The target is a SpoVT-AbrB domain-containing protein from Thermoprotei.

Target sequence: MSLSFVGRVDFKGRITIPLPIRDLLGIYEGATVMIYADLDERSIKIKPVQPMGVLTKISRECGERSCIGELIARLEKLEGFKDLVEIRCTRNLKGYKCYAIALISQQYIEKLKSGEGYTIEILK

Starting binder: MFFDEDDGDAEVYLDDDGFIVVKPDGRPFTLYFDAESFPNEEDREEIRDIVDQAAELYDRARRRRR

Backbone model:
């Protein structure tokens, strides 16, 4: 079964997901979604973040740009790392204030506890 | 089958909140850099290097986990 609606992309590249689609897929206000390009079909896929993992915000202040790569490498090496969602950085006088949002399996979350320069925040 | 090299190609734009948004080709993640914190060309080169590092690590992680 498929639903179809007509939408309009605005001047900032935004589009409203029709309410009936949001209800059927369980995409509610404040929900985090992953957005993919499907180049073969020339389409955009929007998927809710899977509940089998825990959205986690891992933050660090970094003195050097290699620190950001080290943050990602730490996530990559964990058996619980499932997906990268975003990285956000602001530069300051000391270097960078950065965080990564990643999907991590719940059983491994305790290995990422705050400390050693990282701050761990579990998101809903 | 497409081979994905270390590419410098990415979608880059400034959003309404003042962030430089970088979407590396063929990857599902996005990087955001506060434009006021990265105002000059030297800062923009640092962003490019960071983006390349993130893409490389993601690509290695994906290949390892498949």
């Amino acid at each position: 079964m498929s639903l179809s609606f007509v939408g309009r992309v605005d001047f900032k590249g935004r589009i409203t997901i029709p309410l009936p689609i949001r209800d059927l897929l369980g995409i509610y206000e404040g929900a985090t979604v992953m957005i993919y390009a499907d180049l073969d079909e020339r389409s955009i896929k929007i998927k809710p973040v899977q509940p089998m993992g825990v959205l986690t915000k891992i933050s660090r202040e970094c003195g050097e740009r290699s620190c950001i790569g080290e943050l990602i490498a730490r996530l990559e090496k964990l058996e619980g790392f499932k997906d990268l969602v975003e990285i956000r950085c602001t530069r300051n006088l000391k270097g960078y204030k950065c965080y990564a949002i990643a999907l991590i399996s719940q059983q491994y979350i305790e290995k990422l506890k705050s400390g050693e320069g990282y701050t761990i925040e579990i998101l809903k | 089958m497409f081979f994905d090299e270390d590419d410098g190609d990415a979608e880059v734009y400034l959003d309404d909140d003042g962030f430089i948004v970088v979407k590396p080709d063929g990857r599902p993640f996005t990087l955001y850099f506060d434009a006021e914190s990265f105002p000059n060309e030297e800062d923009r080169e640092e962003i490019r290097d960071i983006v390349d590092q993130a893409a490389e690590l993601y690509d290695r992680a994906r290949r390892r986990r498949r």

All structures here are modeled, and the outcomes drawn from them are predictions rather than measurements.

Problem 1. What does D49S, in the binder's helix, do?

Solution. It is predicted to be tolerated, ranking about level, and the starting binder remains the parent sequence. Serine gives up Asp49's salt bridge with target Arg65, and the binder shifts, trading several contacts elsewhere. That bridge appears dispensable.

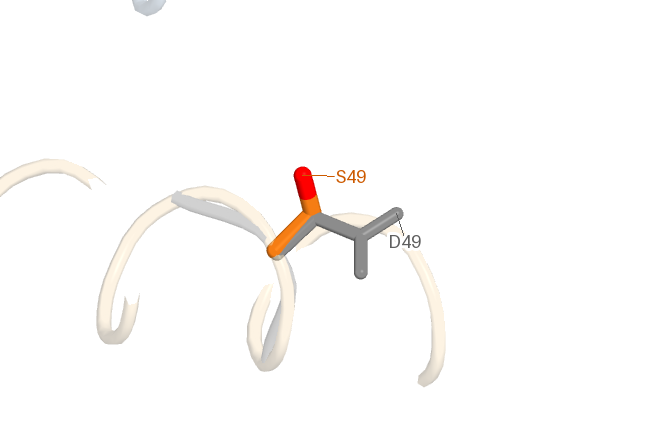
D49S, with the old binder overlaid on the new pose: old side chain gray, new orange, and no target residue (blue in other close-ups) near enough to draw. Each close-up shows one of several predicted models, with close polar atoms joined by dashes; the text follows the consensus of the predictions, so the two can differ.

Problem 2. How does Q53R, also in the helix, fare?

Solution. It ranks higher and becomes the parent sequence. Gln53 only grazes target Gly69, whereas arginine hydrogen-bonds to that residue's backbone, lies against Gly69 and Ile72, and forms a salt bridge with Glu76. Its long stem and charged tip plausibly suit a target helix with neighboring nonpolar and acidic groups.

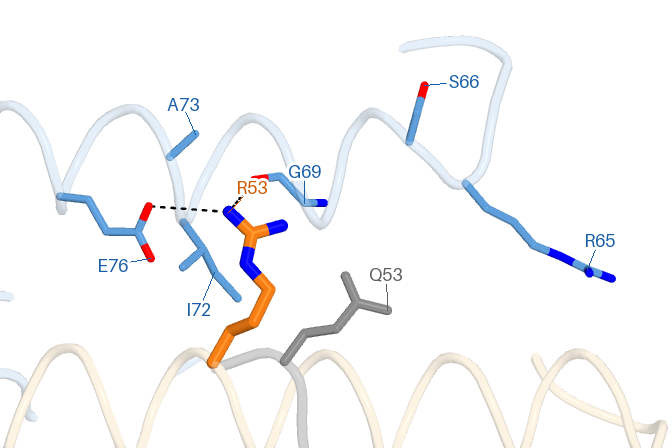
Q53R beside target Gly69, Ile72 and Glu76.

Problem 3. What follows from pairing F29I, in a loop, with D43E, in the helix?

Solution. The pair underperforms in silico and is dropped. Ile29 touches target Leu84 and Val85 as phenylalanine does, and Glu43 keeps the parent's salt bridge with target Arg65 while adding packing. These contacts do not explain the decline.

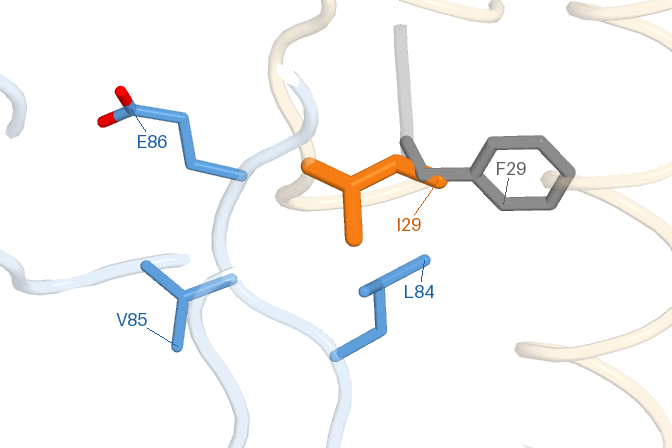
F29I beside target Leu84, Val85 and Glu86.

Problem 4. Where does F19I, in the second strand, rank when combined with F29Y?

Solution. It ranks lower than the parent sequence. Phe19 rests on target Arg88 and Thr90, but isoleucine merely brushes Arg88. Tyr29 retains the contacts with target Leu84 and Val85, while binder Arg53 loses its salt bridge. Reduced coverage at position 19 may matter, though neither change is isolated.

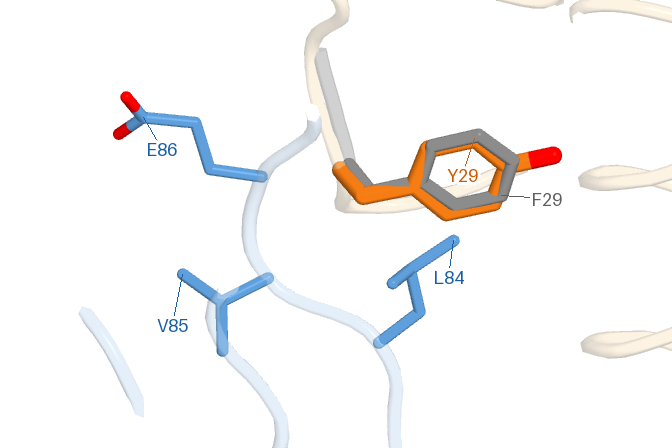
F29Y near target Leu84 and Val85, with the old binder overlaid on the new pose.

Problem 5. What happens with Y32A in the third strand and R60P in the helix?

Solution. The variant is far inferior by the score, and cannot be placed reliably on the target. Alanine removes a ring that lies against target Glu86 and Arg88. Arg60 hardly meets target Glu76, but proline tends to disrupt helices. Either change could be responsible.

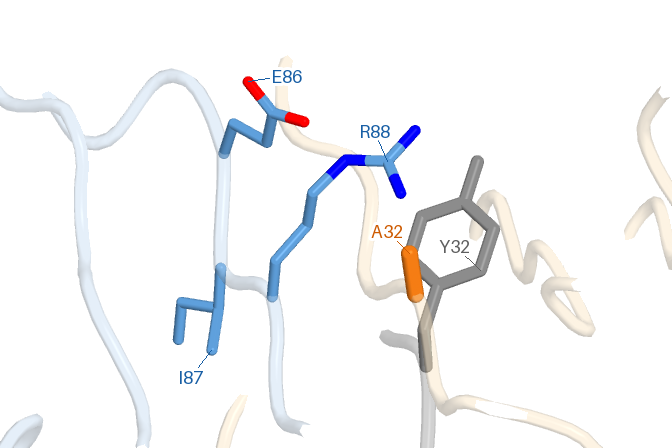
Y32A with target Glu86, Ile87 and Arg88.

Problem 6. How do T30F and F33M, both in the third strand, affect the complex?

Solution. They are predicted to destabilize it. Position 30 keeps its backbone hydrogen bonds with target Val85 and Ile87, so the new ring adds no evident contact. Position 33 switches from target Cys89 to Ile68. Binder Ser37 loses its hydrogen bond to target Arg91, and binder Ile50 leaves target Ile72, but the contacts single out no cause.

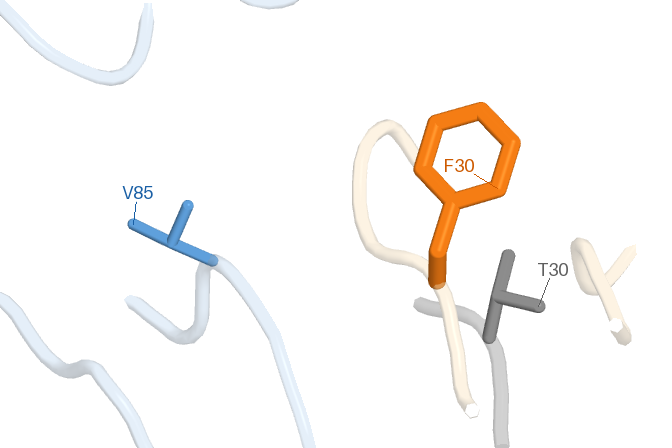
T30F next to target Val85.

Problem 7. What is the effect of the loop changes P28S and S37A?

Solution. They are predicted to be advantageous, and both enter the parent sequence. Ser28 lightly touches target Val85, where proline has no lasting contact. Ser37 lies against target Thr90 and Arg91 and hydrogen-bonds to the latter's backbone. Alanine instead meets target Arg91 and Tyr96, and its backbone hydrogen-bonds to target Arg65. Binder Asp34 now touches Arg91 and bonds to its backbone. The loop may be better seated, though the credit cannot be divided.

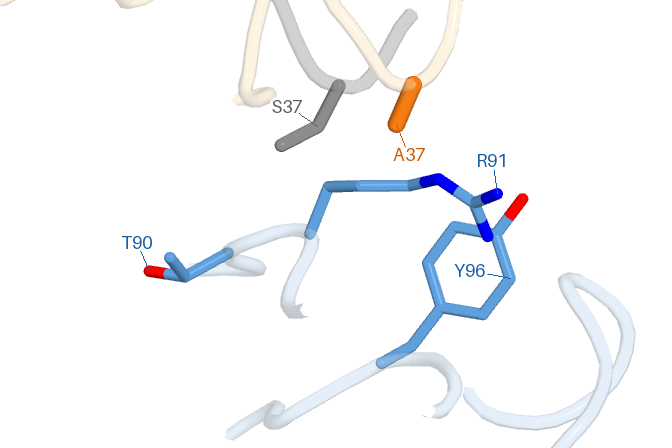
S37A among target Thr90, Arg91 and Tyr96.

Problem 8. How does the single strand change Y32E compare with this parent?

Solution. It ranks far lower. The backbone hydrogen bonds with target Ile87 and Cys89 survive, and glutamate even forms a salt bridge with Arg88. However, tyrosine's packing against target Glu86 gives way to a close approach of like charges. Repulsion and the missing ring probably outweigh the new bridge.

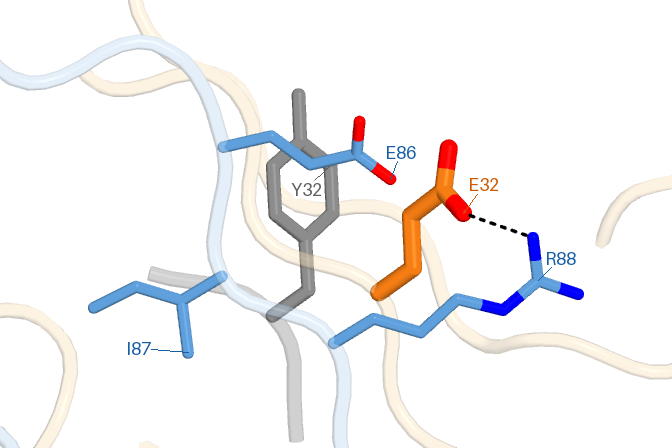
Y32E with target Glu86, Ile87 and Arg88.

Problem 9. What comes of I50M in the helix with R65L in the binder's tail?

Solution. The result is inferior by the score. Met50 keeps the contact with target Ile68 and adds Ile72. Leucine, however, has no stable partner, whereas binder Arg65 forms a salt bridge with target Asp83 and a hydrogen bond to the backbone of Lys82. The polar losses may exceed the packing gain.

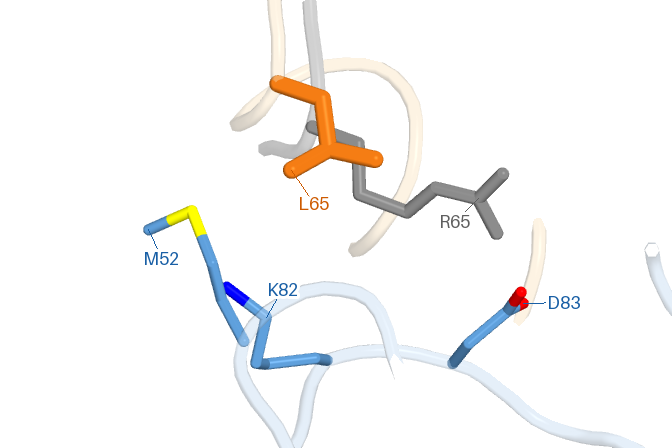
R65L near target Met52, Lys82 and Asp83.

Problem 10. What if the strand change F33Y accompanies the tail change R65S?

Solution. Together they are predicted to be severely damaging, leaving no dependable model of the complex. In the parent, Phe33 touches target Ile68, a nonpolar partner that may accommodate a hydroxyl poorly. Serine also lacks the charge that pairs binder Arg65 with target Asp83. The trial cannot separate these possibilities.

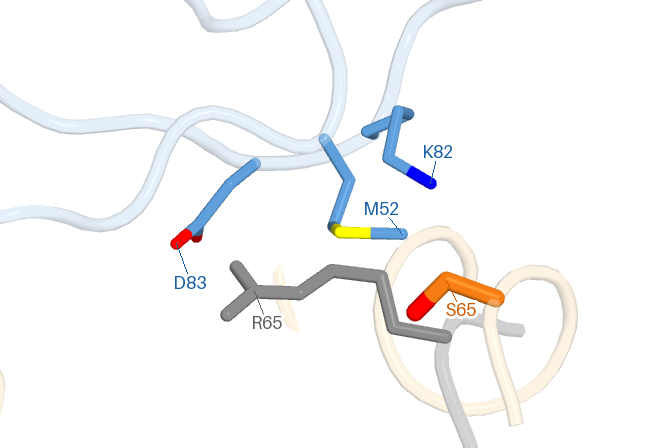
R65S near target Met52, Lys82 and Asp83.

Problem 11. How does F38W, in the loop after the third strand, perform?

Solution. It underperforms heavily in silico, and its placement is uncertain. Phe38 sits against target Arg65 and Ile68. The larger indole may need an adjustment that this sequence does not support, but there are no reliable new contacts to confirm that.

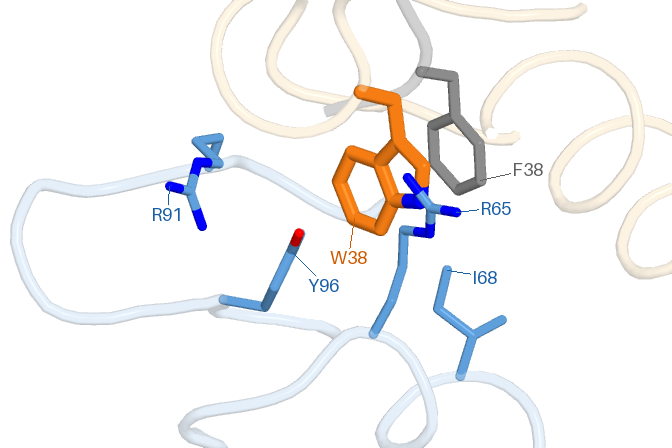
F38W overlaid on the parent's pose, with target Arg65, Ile68, Arg91 and Tyr96.

Problem 12. What do F19V in the second strand and A54L in the helix do together?

Solution. They are predicted to destabilize the complex greatly, and no convincing arrangement emerges. Valine has less reach than the ring that covers target Arg88 and Thr90. Ala54 just skims target Ile72, Leu84 and Ile87, and the space there may be too small for leucine.

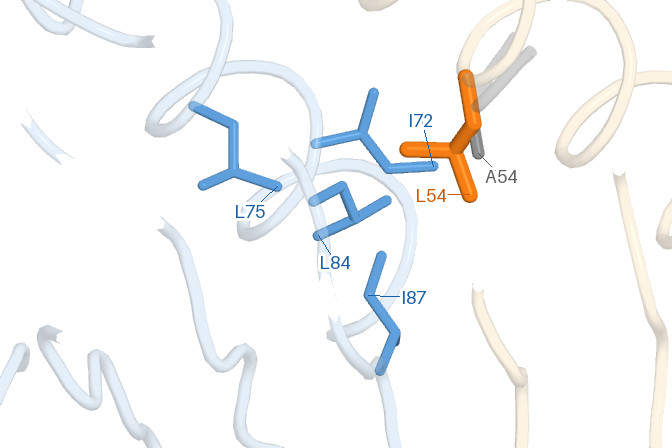
A54L among target Ile72, Leu75, Leu84 and Ile87.

Problem 13. What about F19E and A54E at the same positions?

Solution. This variant also ranks far lower, with no trustworthy binding geometry. Glu19 could in principle pair with target Arg88, but it sacrifices the ring, while Glu54 would bring a charge to a nonpolar patch. Both are plausible costs.

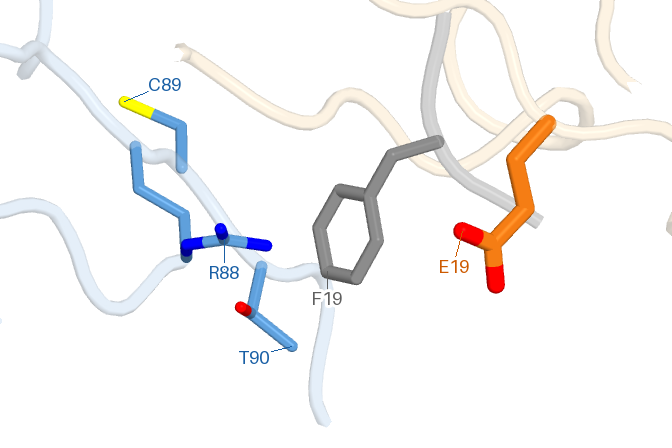
F19E overlaid on the parent's pose, with target Arg88, Cys89 and Thr90.

Problem 14. What is the consequence of the loop change F29G?

Solution. It is predicted to be highly damaging, and the binder finds no well-defined position. Glycine removes the side chain that covers target Leu84 and Val85 and makes the backbone more flexible. Since this change comes alone, it suggests that Phe29 anchors the interface, supports the fold, or both.

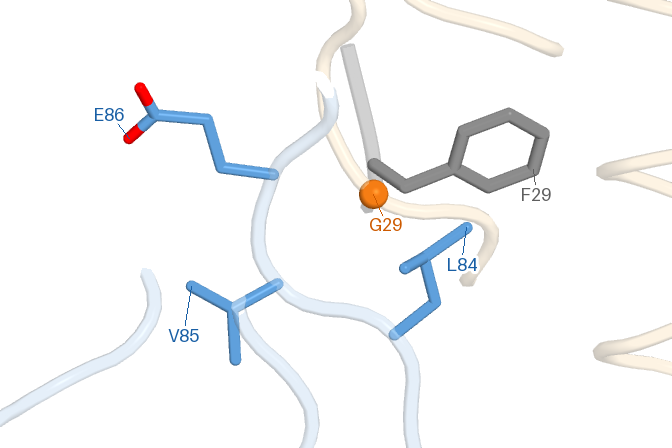
F29G beside target Leu84, Val85 and Glu86.

Problem 15. How does R64Y, in the tail, fare?

Solution. It is inferior by the score. Neither arginine nor tyrosine engages the target consistently here. Binder Asp34 loses its packing against target Arg91, but the local contacts offer no explanation.

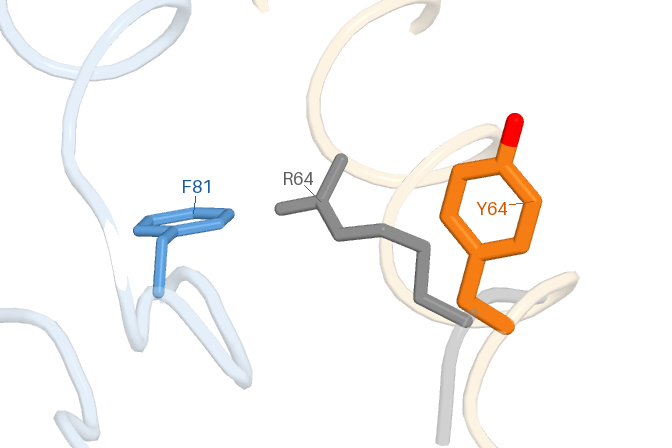
R64Y near target Phe81.

Problem 16. What results from F19Y in the second strand together with the loop change F38W?

Solution. The pair outperforms the parent sequence in silico and is kept. Tyr19 preserves the packing against target Arg88 and Thr90 and adds a hydrogen bond to Thr90. Trp38 stays against target Arg65 and exchanges Ile68 for Cys89. Because F38W alone ranks far lower on the same parent, F19Y makes the difference when tryptophan is present, perhaps by steadying the binder on the target strand. F19Y alone is untested, so whether tryptophan itself helps is unknown.

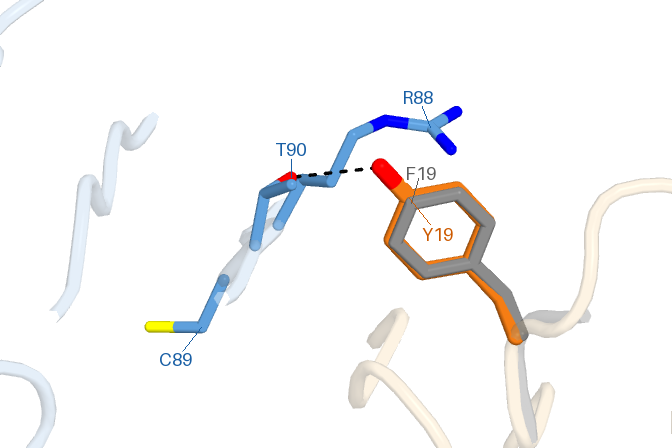
F19Y with target Arg88, Cys89 and Thr90, the old binder overlaid on the new pose.

The best design overall carries F19Y, P28S, S37A, F38W and Q53R. It ranks far higher than the starting binder, and its interface is predicted with confidence.

Final sequence: MFFDEDDGDAEVYLDDDGYIVVKPDGRSFTLYFDAEAWPNEEDREEIRDIVDRAAELYDRARRRRR

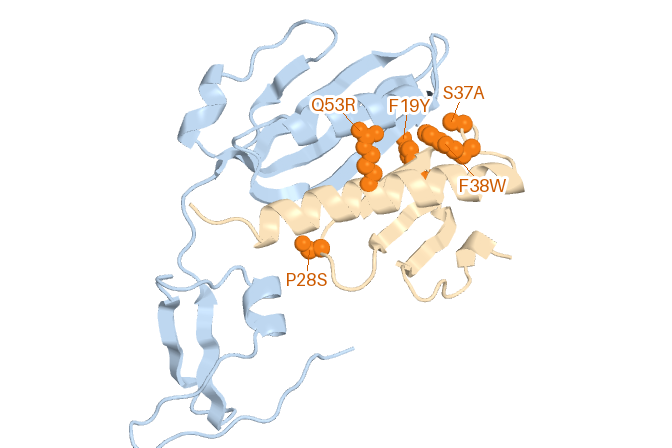
The whole final complex, with the target pale blue, the binder pale orange, and side chains that differ from the start as orange spheres.

The predictions favor a binder that pairs a strand with target Val85, Ile87 and Cys89, through the backbone of binder positions 30, 32 and 34. Around that pairing they favor aromatic side chains: Phe29 against target Leu84 and Val85, Tyr32 across target Glu86 and Arg88, and Tyr19 over target Arg88 and Thr90, where it also hydrogen-bonds. In the adjoining loop, a small Ala37 is favored in company with Ser28, and Trp38 in company with Tyr19.

Against the target's helix, the clearest gain comes from a long, positive side chain at binder position 53 that reaches target Glu76. The best design also keeps nonpolar Phe33, Ile50 and Leu57 on that helix, and acidic Asp43 and Glu46 beside target Arg65.

The predictions disfavor glycine at binder position 29, glutamate at 32 and tryptophan at 38 on its own. Paired changes suggest, less firmly, avoiding loss of the ring at 19, bulk or charge at 54, proline in the helix, and replacement of the binder's Phe33 or Arg65.